Biochemist: The target is a DUF190 domain-containing protein from Sciscionella: MERVRLTIYVSDRETWHGAPLYAEIVHRARRAGLAGATVQHGIEGFGTHRRVHTEHVFRLNDELPMVITIVDEAEPVSEFVRDLEELPLEGMMTLEHVELLEH

The starting antibody Fv, numbered sequentially along each chain, is: VH: EVQLVESGGGLVQPGGSLRLSCAASGFTVNGLDYHWVRQAPGKGLEWVASISSNGGSTSYADSVKGRFTISADTSKNTAYLQMNSLRAEDTAVYYCARSINFRPPDSPRGMPFSYWGQGTLVTVSS VL: DIQMTQSPSSLSASVGDRVTITCRASQSIDSYLAWYQQKPGKAPKLLIYSASRLASGVPSRFSGSRSGTDFTLTISSLQPEDFATYYCQQYDSGYTFGQGTKVEIK

The predicted pose of the binder on its target:
Amino acid sequence: MERVRLTIYVSDRETWHGAPLYAEIVHRARRAGLAGATVQHGIEGFGTHRRVHTEHVFRLNDELPMVITIVDEAEPVSEFVRDLEELPLEGMMTLEHVELLEH
Amino acid sequence: EVQLVESGGGLVQPGGSLRLSCAASGFTVNGLDYHWVRQAPGKGLEWVASISSNGGSTSYADSVKGRFTISADTSKNTAYLQMNSLRAEDTAVYYCARSINFRPPDSPRGMPFSYWGQGTLVTVSS
Amino acid sequence: DIQMTQSPSSLSASVGDRVTITCRASQSIDSYLAWYQQKPGKAPKLLIYSASRLASGVPSRFSGSRSGTDFTLTISSLQPEDFATYYCQQYDSGYTFGQGTKVEIK
Repeated sequence: MERVRLTIYVSDRETWHGAPLYAEIVHRARRAGLAGATVQHGIEGFGTHRRVHTEHVFRLNDELPMVITIVDEAEPVSEFVRDLEELPLEGMMTLEHVELLEH
Repeated sequence: EVQLVESGGGLVQPGGSLRLSCAASGFTVNGLDYHWVRQAPGKGLEWVASISSNGGSTSYADSVKGRFTISADTSKNTAYLQMNSLRAEDTAVYYCARSINFRPPDSPRGMPFSYWGQGTLVTVSS
Repeated sequence: DIQMTQSPSSLSASVGDRVTITCRASQSIDSYLAWYQQKPGKAPKLLIYSASRLASGVPSRFSGSRSGTDFTLTISSLQPEDFATYYCQQYDSGYTFGQGTKVEIK
């Protein structure tokens, strides 16, 4: 089966109905029956707003980049991306074809 | 706010030609294929043609090969179906559909059709 | 080419009934099968993909299953909005729709 890696970049400050947007994306991935989702905190980065985002102590309330990674079959991942269309995603999404190693 | 809007349907005599358009708007991702699906009055769905998102790969149902040509203009977010040598059996509502195609470029497999327009009626009457 | 044979061609049912629609492929298509719902005068809507996975926003009363080349769409408790025509579609090699199953009020 063809496998893909979907990577979604969002700010930790973006929200959906009062909850963090990254958490909503993970909940939707779970409800869709995807194999899993991994969320990583970015330490520093910038996006479409050209503002550097960092967790340095002196910048309380600064946005932090979050990276969500999903690896699954092409079909469920494509349907998941369709499900995300209603969400106010301002970050980028990337797609990569991958080979799952057996062990 | 994803939309697909078909246009260009109408009444045409057998042997005539029509060009259908499918205007796409509101898509936030690339890599979507276009499909044309038709439905004769009171009948089921019939796949007609598909084109890859980059325009590099086309496919056709046997019933329309040589008569219909699918194309896409990515700068206008629009796909087209050029229908030539029309026959009475081509009378149908023509739907535009799209799929997010994440398969590798060399994969022979398709994807389910996740987006549909409202259709445009083509009537071919003798 | 792959043919999809759908049965029954029509059925009558009441709200609350369990409804089962079958589609058979003329050859193996693995699980590359979708189900669509179409109401009169409307475009089809994707219900099921990969034989058994629910599309986003589709109620859980819909389910799909596969046994070899036989595919089944089940509606566990029919609702008024479920009276429609249902189509299967293979997408393993090209695209082929079944003939459709019309679900009507008894």

Structural biologist: All structures and binding changes here are computed predictions, not laboratory measurements.

Biochemist: Does heavy-chain Phe102→Met + Ser114→Ala improve binding, or is it a liability?

Structural biologist: It's a large predicted liability. In CDR-H3, Phe102 lies against target Val77, Ser78, Val81 and Leu95, a mostly hydrophobic patch, while Ser114 touches target Arg82. The variant has no reliable placement. Flexible methionine may fit the patch poorly, but either edit could be responsible.

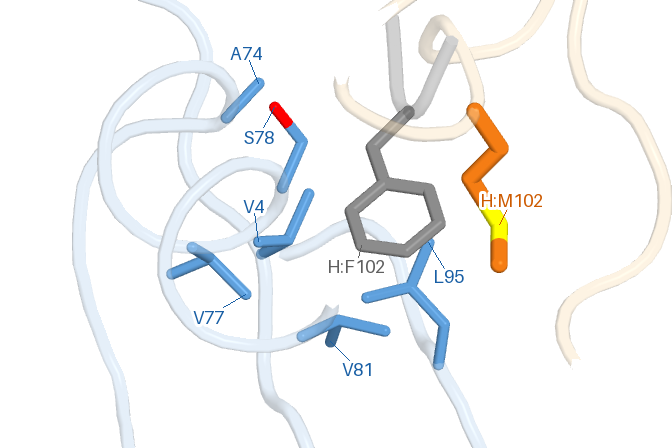
Heavy-chain Phe102→Met is overlaid on the starting pose, old side chain gray and new orange, with target residues including Val77, Val81 and Leu95 in blue. Only one of the repeated predictions is pictured each time, with dashes for its possible hydrogen bonds; some don't hold up in repeat predictions, and the text doesn't count them.

Biochemist: Heavy-chain Phe102→Glu + light-chain Tyr49→Trp: keep or toss?

Structural biologist: Toss; predicted binding worsens sharply, and the pose is uncertain. Glutamate would bring a charge into that hydrophobic patch. Tryptophan might crowd the spot where framework Tyr49 meets target Glu75, Pro76 and Glu79.

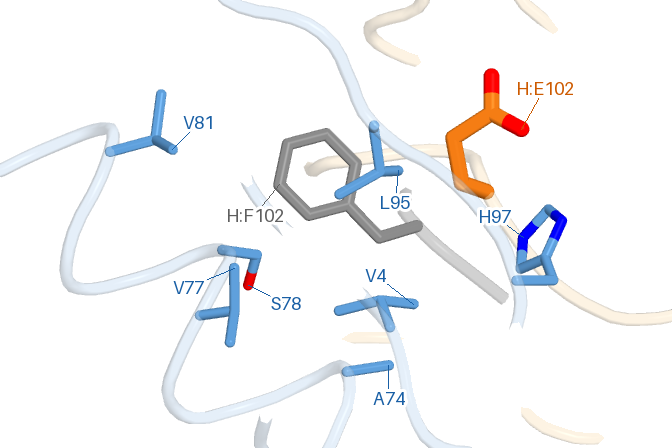
Heavy-chain Phe102→Glu is overlaid on the starting pose beside target Val77, Val81 and Leu95.

Biochemist: Is heavy-chain Thr28→Asn + light-chain Asp30→Leu + Ser50→Asn expected to keep, gain or lose binding?

Structural biologist: Likely to lose it. The first two positions make little contact, but Ser50 in CDR-L2 hydrogen-bonds to target Glu75. Disturbing that bond may matter, though the new contacts are unclear.

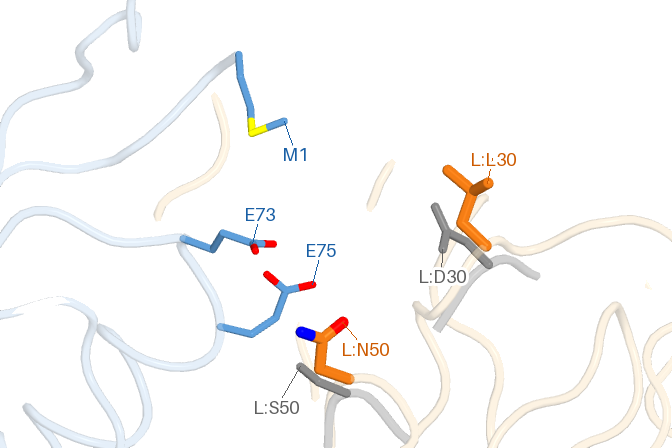
Light-chain Ser50→Asn + Asp30→Leu appears with target Met1, Glu73 and Glu75.

Biochemist: Should I prioritize light-chain Ala55→Arg + Ser56→Tyr?

Structural biologist: Yes; predicted binding rises, making this the parent for the next round. In CDR-L2, Ala55 hardly reaches the target, whereas arginine forms a salt bridge with target Glu79 and rests against Arg82, despite their like charges. Tyrosine trades serine's bonds to target Glu79 and Asp83 for packing and a hydrogen bond with Arg31. Longer reach plausibly helps at both positions.

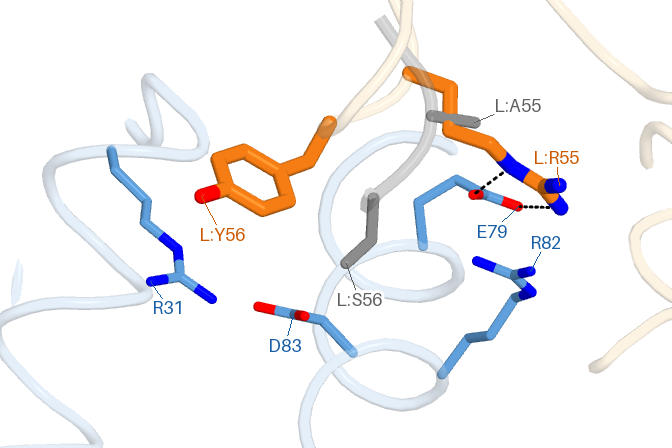
Light-chain Ala55→Arg + Ser56→Tyr appears with target Arg31, Glu79, Arg82 and Asp83.

Biochemist: Briefly, how does heavy-chain Pro105→His + light-chain Tyr56→Asp + Tyr91→Asn change binding?

Structural biologist: It severely erodes predicted binding, leaving no dependable pose. The proline has no stable contact, but the tyrosines pack and hydrogen-bond with target Arg31 and Glu75, respectively. Shorter replacements probably cannot do both jobs.

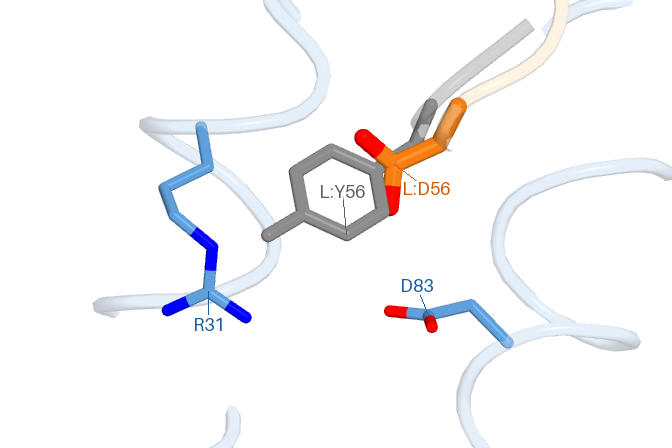
Light-chain Tyr56→Asp is shown with target Arg31 and Asp83.

Biochemist: Is heavy-chain Ser107→Lys + light-chain Arg55→Asn an improvement or a liability?

Structural biologist: A major predicted liability. In the parent, the serine hydrogen-bonds to target Glu2 and the arginine pairs with Glu79. The new arrangement is uncertain, but neutral asparagine cannot replace a salt bridge.

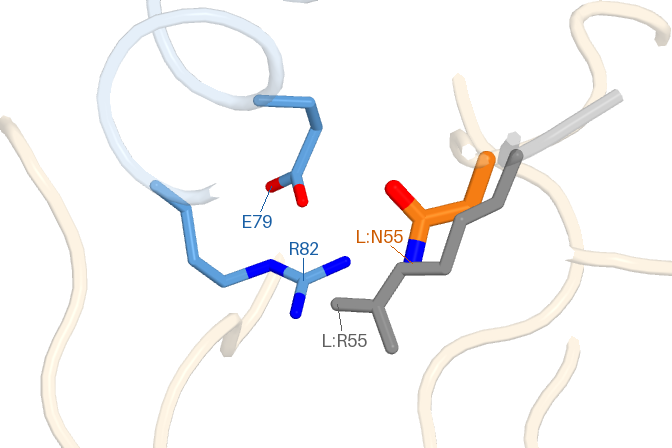
Light-chain Arg55→Asn is shown with target Glu79 and Arg82.

Biochemist: Keep or toss heavy-chain Arg103→Asn + Tyr115→Phe?

Structural biologist: Toss; modelled binding worsens. Asparagine gives up CDR-H3 salt bridges to target Glu2 and Glu75 and only grazes Ala74 and His97. Phenylalanine still touches target Arg82 but loses tyrosine's packing and hydrogen bond with Glu85. Either loss could matter.

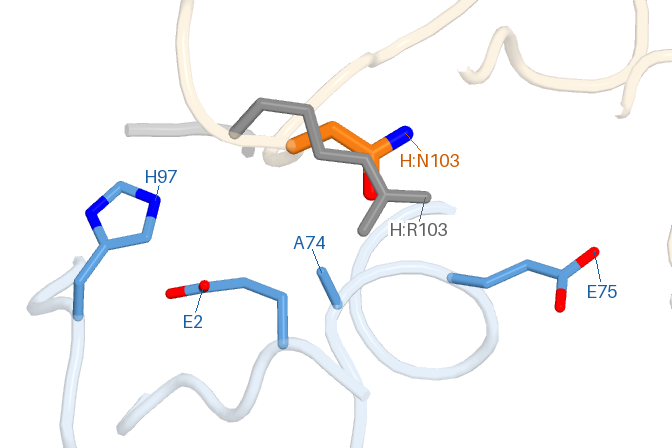
Heavy-chain Arg103→Asn appears with target Glu2, Ala74, Glu75 and His97.

Biochemist: Would heavy-chain Phe102→Leu + light-chain Tyr91→Arg keep, gain or lose binding?

Structural biologist: It's predicted to gain, and becomes the parent. Leucine retains packing with target Val77, Ser78 and Leu95 and the backbone hydrogen bond to His97, so an aromatic ring seems unnecessary. In CDR-L3, arginine turns a hydrogen bond with target Glu75 into a salt bridge, which should suit this acidic surface.

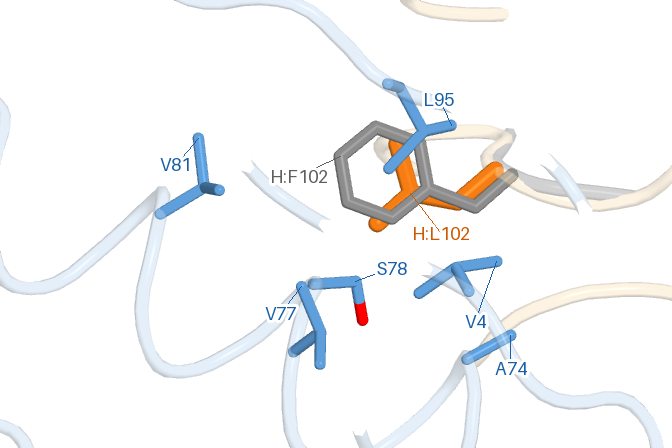
Heavy-chain Phe102→Leu appears with target Val77, Ser78, Val81 and Leu95.

Biochemist: Does light-chain Tyr49→Arg + Arg55→His deserve priority?

Structural biologist: No; predicted binding falls steeply, with no trustworthy placement. The edits remove the ring lying across target Glu75, Pro76 and Glu79, and probably the Glu79 salt bridge, since histidine is shorter and mostly neutral.

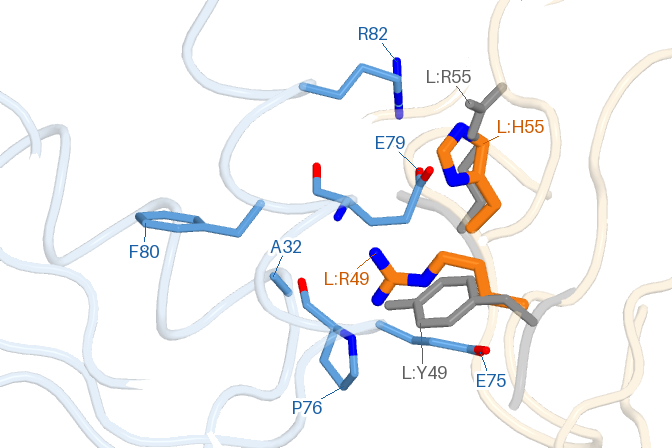
Light-chain Tyr49→Arg + Arg55→His is overlaid on the parent's pose near target Glu75, Pro76, Glu79 and Arg82.

Biochemist: What does heavy-chain Arg103→Gly + Met111→Gly + light-chain Tyr56→Ser do to binding?

Structural biologist: It greatly erodes predicted binding. The glycines strip away side chains touching target Glu2, Ala74 and Glu75 and may loosen CDR-H3, while serine removes the ring against target Arg31. The resulting contacts are unresolved.

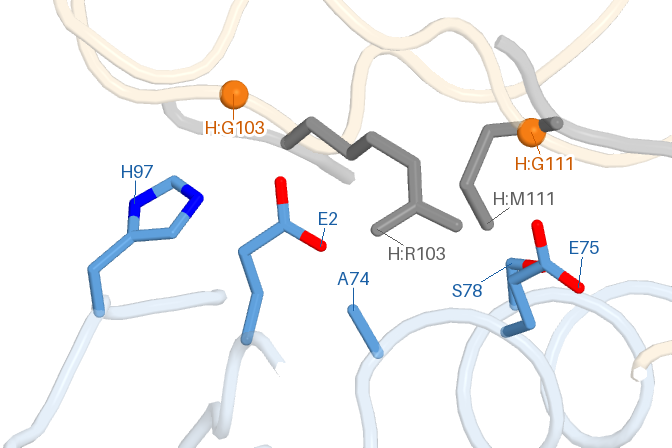
Heavy-chain Arg103→Gly + Met111→Gly appears with target Glu2, Ala74 and Glu75.

Biochemist: Does heavy-chain Arg103→Leu + Pro112→Ile + light-chain Tyr49→Phe help or hurt?

Structural biologist: It improves predicted binding and becomes the parent. Leucine forfeits arginine's salt bridges but still packs against target Glu2, which picks up heavy-chain Arg109 and light-chain Tyr32 as partners, perhaps compensating. Isoleucine touches target Glu79 where proline touches Glu75. Phenylalanine preserves tyrosine's packing, suggesting the hydroxyl is dispensable.

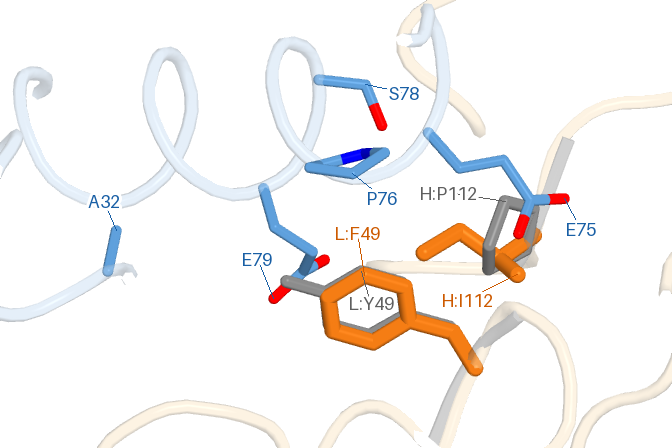
Light-chain Tyr49→Phe + heavy-chain Pro112→Ile appears with target Glu75, Pro76 and Glu79.

Biochemist: Heavy-chain Phe27→Trp + Leu102→Asp: keep or toss?

Structural biologist: Toss; predicted binding is far worse, and no pose is convincing. The phenylalanine only brushes target Glu85, so the likelier cause is aspartate, whose charge would be costly to bury against target Val77 and Leu95.

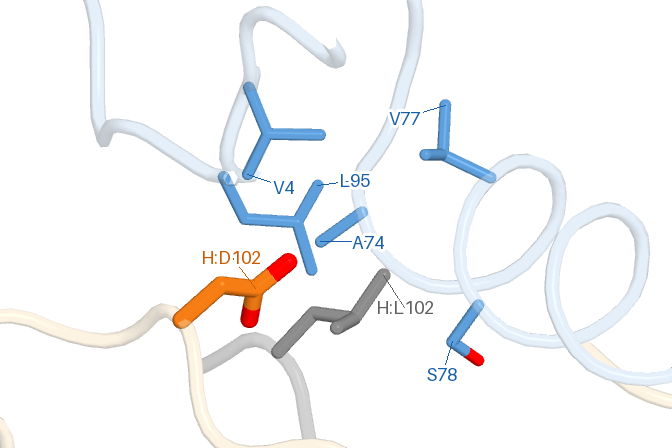
Heavy-chain Leu102→Asp is shown with target Val77, Ser78 and Leu95.

Biochemist: What is expected of heavy-chain Thr28→Lys + light-chain Ile29→Val?

Structural biologist: Binding is predicted to stay about the same, so the parent stands. Threonine in CDR-H1 skims target Glu85; lysine adds backbone-mediated hydrogen bonds with Glu85 and Leu87. Heavy-chain Tyr115 loses its packing there, possibly offsetting them. Neither light-chain residue makes steady contact.

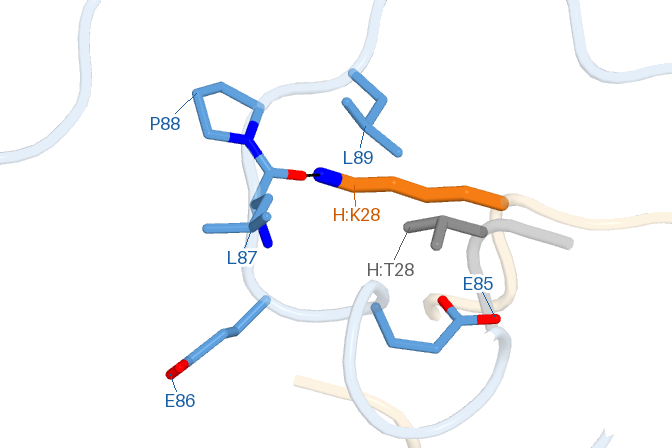
Heavy-chain Thr28→Lys is shown with target Glu85 and Leu87.

Biochemist: Should I prioritize heavy-chain Val29→Phe + Tyr115→Ile + light-chain Tyr56→Asp?

Structural biologist: No; modelled binding falls. Phenylalanine extends valine's contact with target Val81 to Glu85 and Met93. However, isoleucine loses the hold on target Glu85, and aspartate swaps packing against target Arg31 for a position near negatively charged Asp83. Those costs may outweigh the added packing.

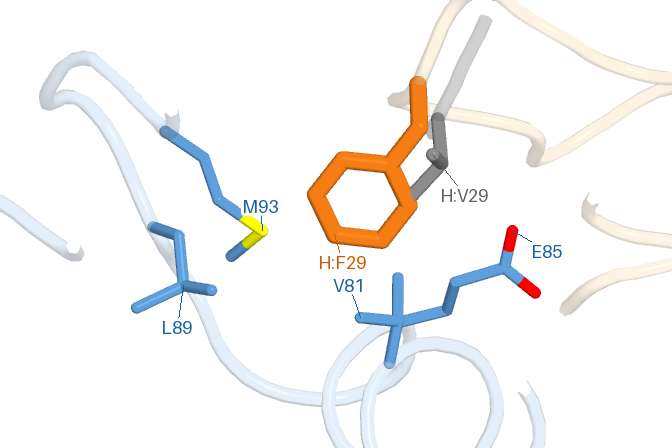
Heavy-chain Val29→Phe appears with target Val81, Glu85 and Met93.

Biochemist: How does heavy-chain Pro104→Ile + Tyr115→Trp + light-chain Tyr56→Pro change binding?

Structural biologist: It sharply erodes predicted binding. Isoleucine keeps the contacts with target Glu2 and His97, but tryptophan loses the hydrogen bond to Glu85, and the new proline abandons Arg31. Heavy-chain Leu102 also comes off target Val77 and Ser78, suggesting wider disruption.

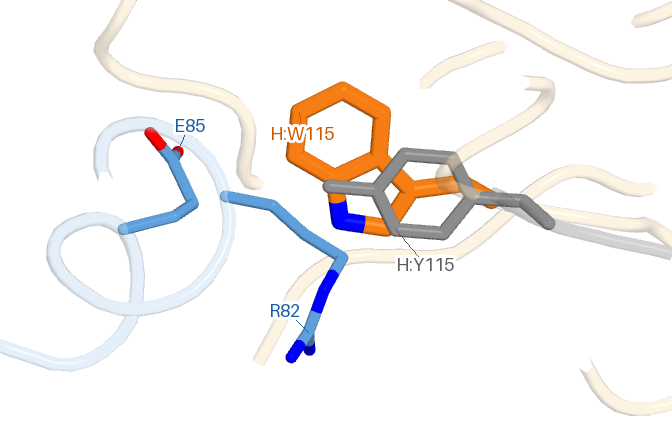
Heavy-chain Tyr115→Trp appears with target Arg82 and Glu85.

Biochemist: Does heavy-chain Thr28→Lys + Gly31→Lys + light-chain Tyr32→Arg improve binding, or is it a liability?

Structural biologist: It improves predicted binding and becomes the parent. In CDR-L1, arginine still touches target Met1 and replaces a hydrogen bond to Glu2 with a salt bridge. Heavy-chain Lys28 bonds to the target's Glu85 backbone, while Lys31 just reaches target Leu95. Added positive charge plausibly suits this site, though no edit is isolated.

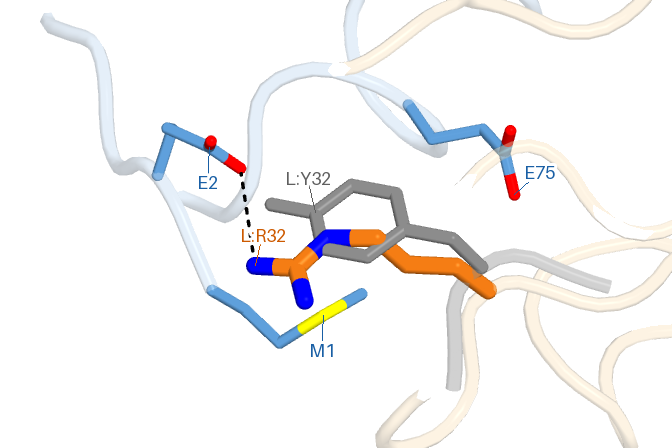
Light-chain Tyr32→Arg is shown with target Met1, Glu2 and Glu75.

Biochemist: Keep or toss heavy-chain Lys31→Pro + Leu103→Val?

Structural biologist: Toss; predicted binding worsens greatly. Valine, shorter than leucine, scarcely reaches target Glu2, and proline makes no steady contact and may distort CDR-H1. Light-chain Arg53 also loses its salt bridge to target Asp72. These changes only partly explain so large a drop.

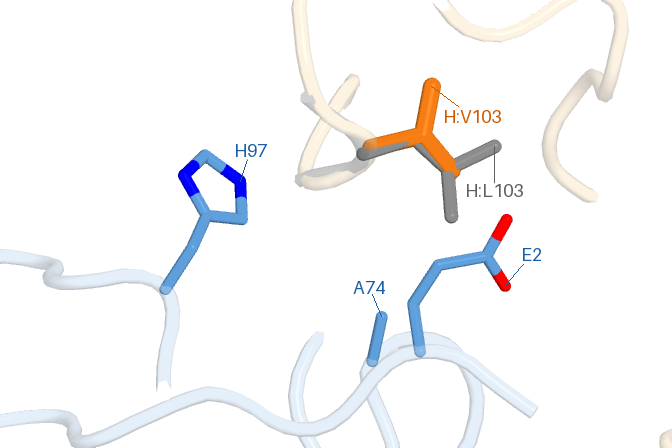
Heavy-chain Leu103→Val appears with target Glu2, Ala74 and His97.

Biochemist: Is light-chain Arg32→Tyr + Arg55→Ala expected to keep, gain or lose binding?

Structural biologist: It's expected to lose binding. Restoring these starting residues removes their salt bridges to target Glu2 and Glu79. Hydrogen bonds to both return, but apparently cannot compensate.

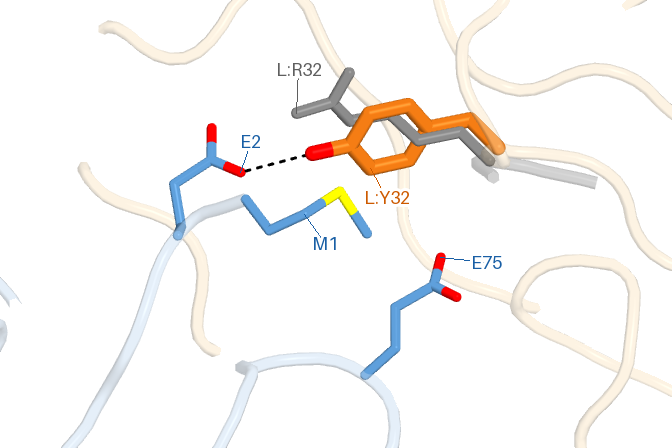
Light-chain Arg32→Tyr is shown with target Met1, Glu2 and Glu75.

Biochemist: Which design is best overall?

Structural biologist: The current parent, with far better predicted binding than the start. It carries heavy-chain Thr28→Lys + Gly31→Lys + Phe102→Leu + Arg103→Leu + Pro112→Ile and light-chain Tyr32→Arg + Tyr49→Phe + Ala55→Arg + Ser56→Tyr + Tyr91→Arg.

Its sequence is: VH: EVQLVESGGGLVQPGGSLRLSCAASGFKVNKLDYHWVRQAPGKGLEWVASISSNGGSTSYADSVKGRFTISADTSKNTAYLQMNSLRAEDTAVYYCARSINLLPPDSPRGMIFSYWGQGTLVTVSS VL: DIQMTQSPSSLSASVGDRVTITCRASQSIDSRLAWYQQKPGKAPKLLIFSASRLRYGVPSRFSGSRSGTDFTLTISSLQPEDFATYYCQQRDSGYTFGQGTKVEIK

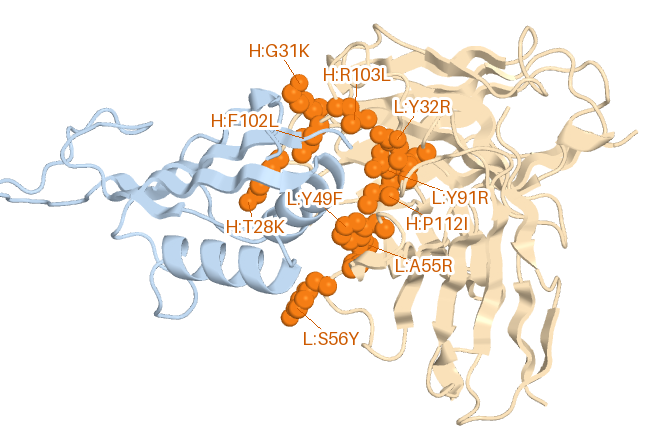
The final complex shows the target in pale blue and the binder in pale orange, with side chains changed from the start as orange spheres.

Biochemist: What does this target want from a binder?

Structural biologist: The predictions favor hydrophobic packing from CDR-H3, with positive charges around it meeting the target's acids. Heavy-chain Ile100 and Leu102 cover the patch around target Val77, Val81 and Leu95, while heavy-chain Leu103, Met111 and Ile112 lie against nearby glutamates. Light-chain Arg32, Arg53, Arg55 and Arg91 pair with target Glu2, Asp72, Glu79 and Glu75, respectively. Phenylalanine or tyrosine suits light-chain 49, and tyrosines that both pack and hydrogen-bond suit light-chain 56 and heavy-chain 115.

The predictions disfavor acids at heavy-chain 102 or light-chain 56, glycine, valine or asparagine at heavy-chain 103, and replacing light-chain Arg55 or heavy-chain Tyr115. Shape seems to matter too, since variants with methionine at heavy-chain 102, or tryptophan or arginine at light-chain 49, fare poorly. Every round combines edits, so these preferences for single positions remain inferences.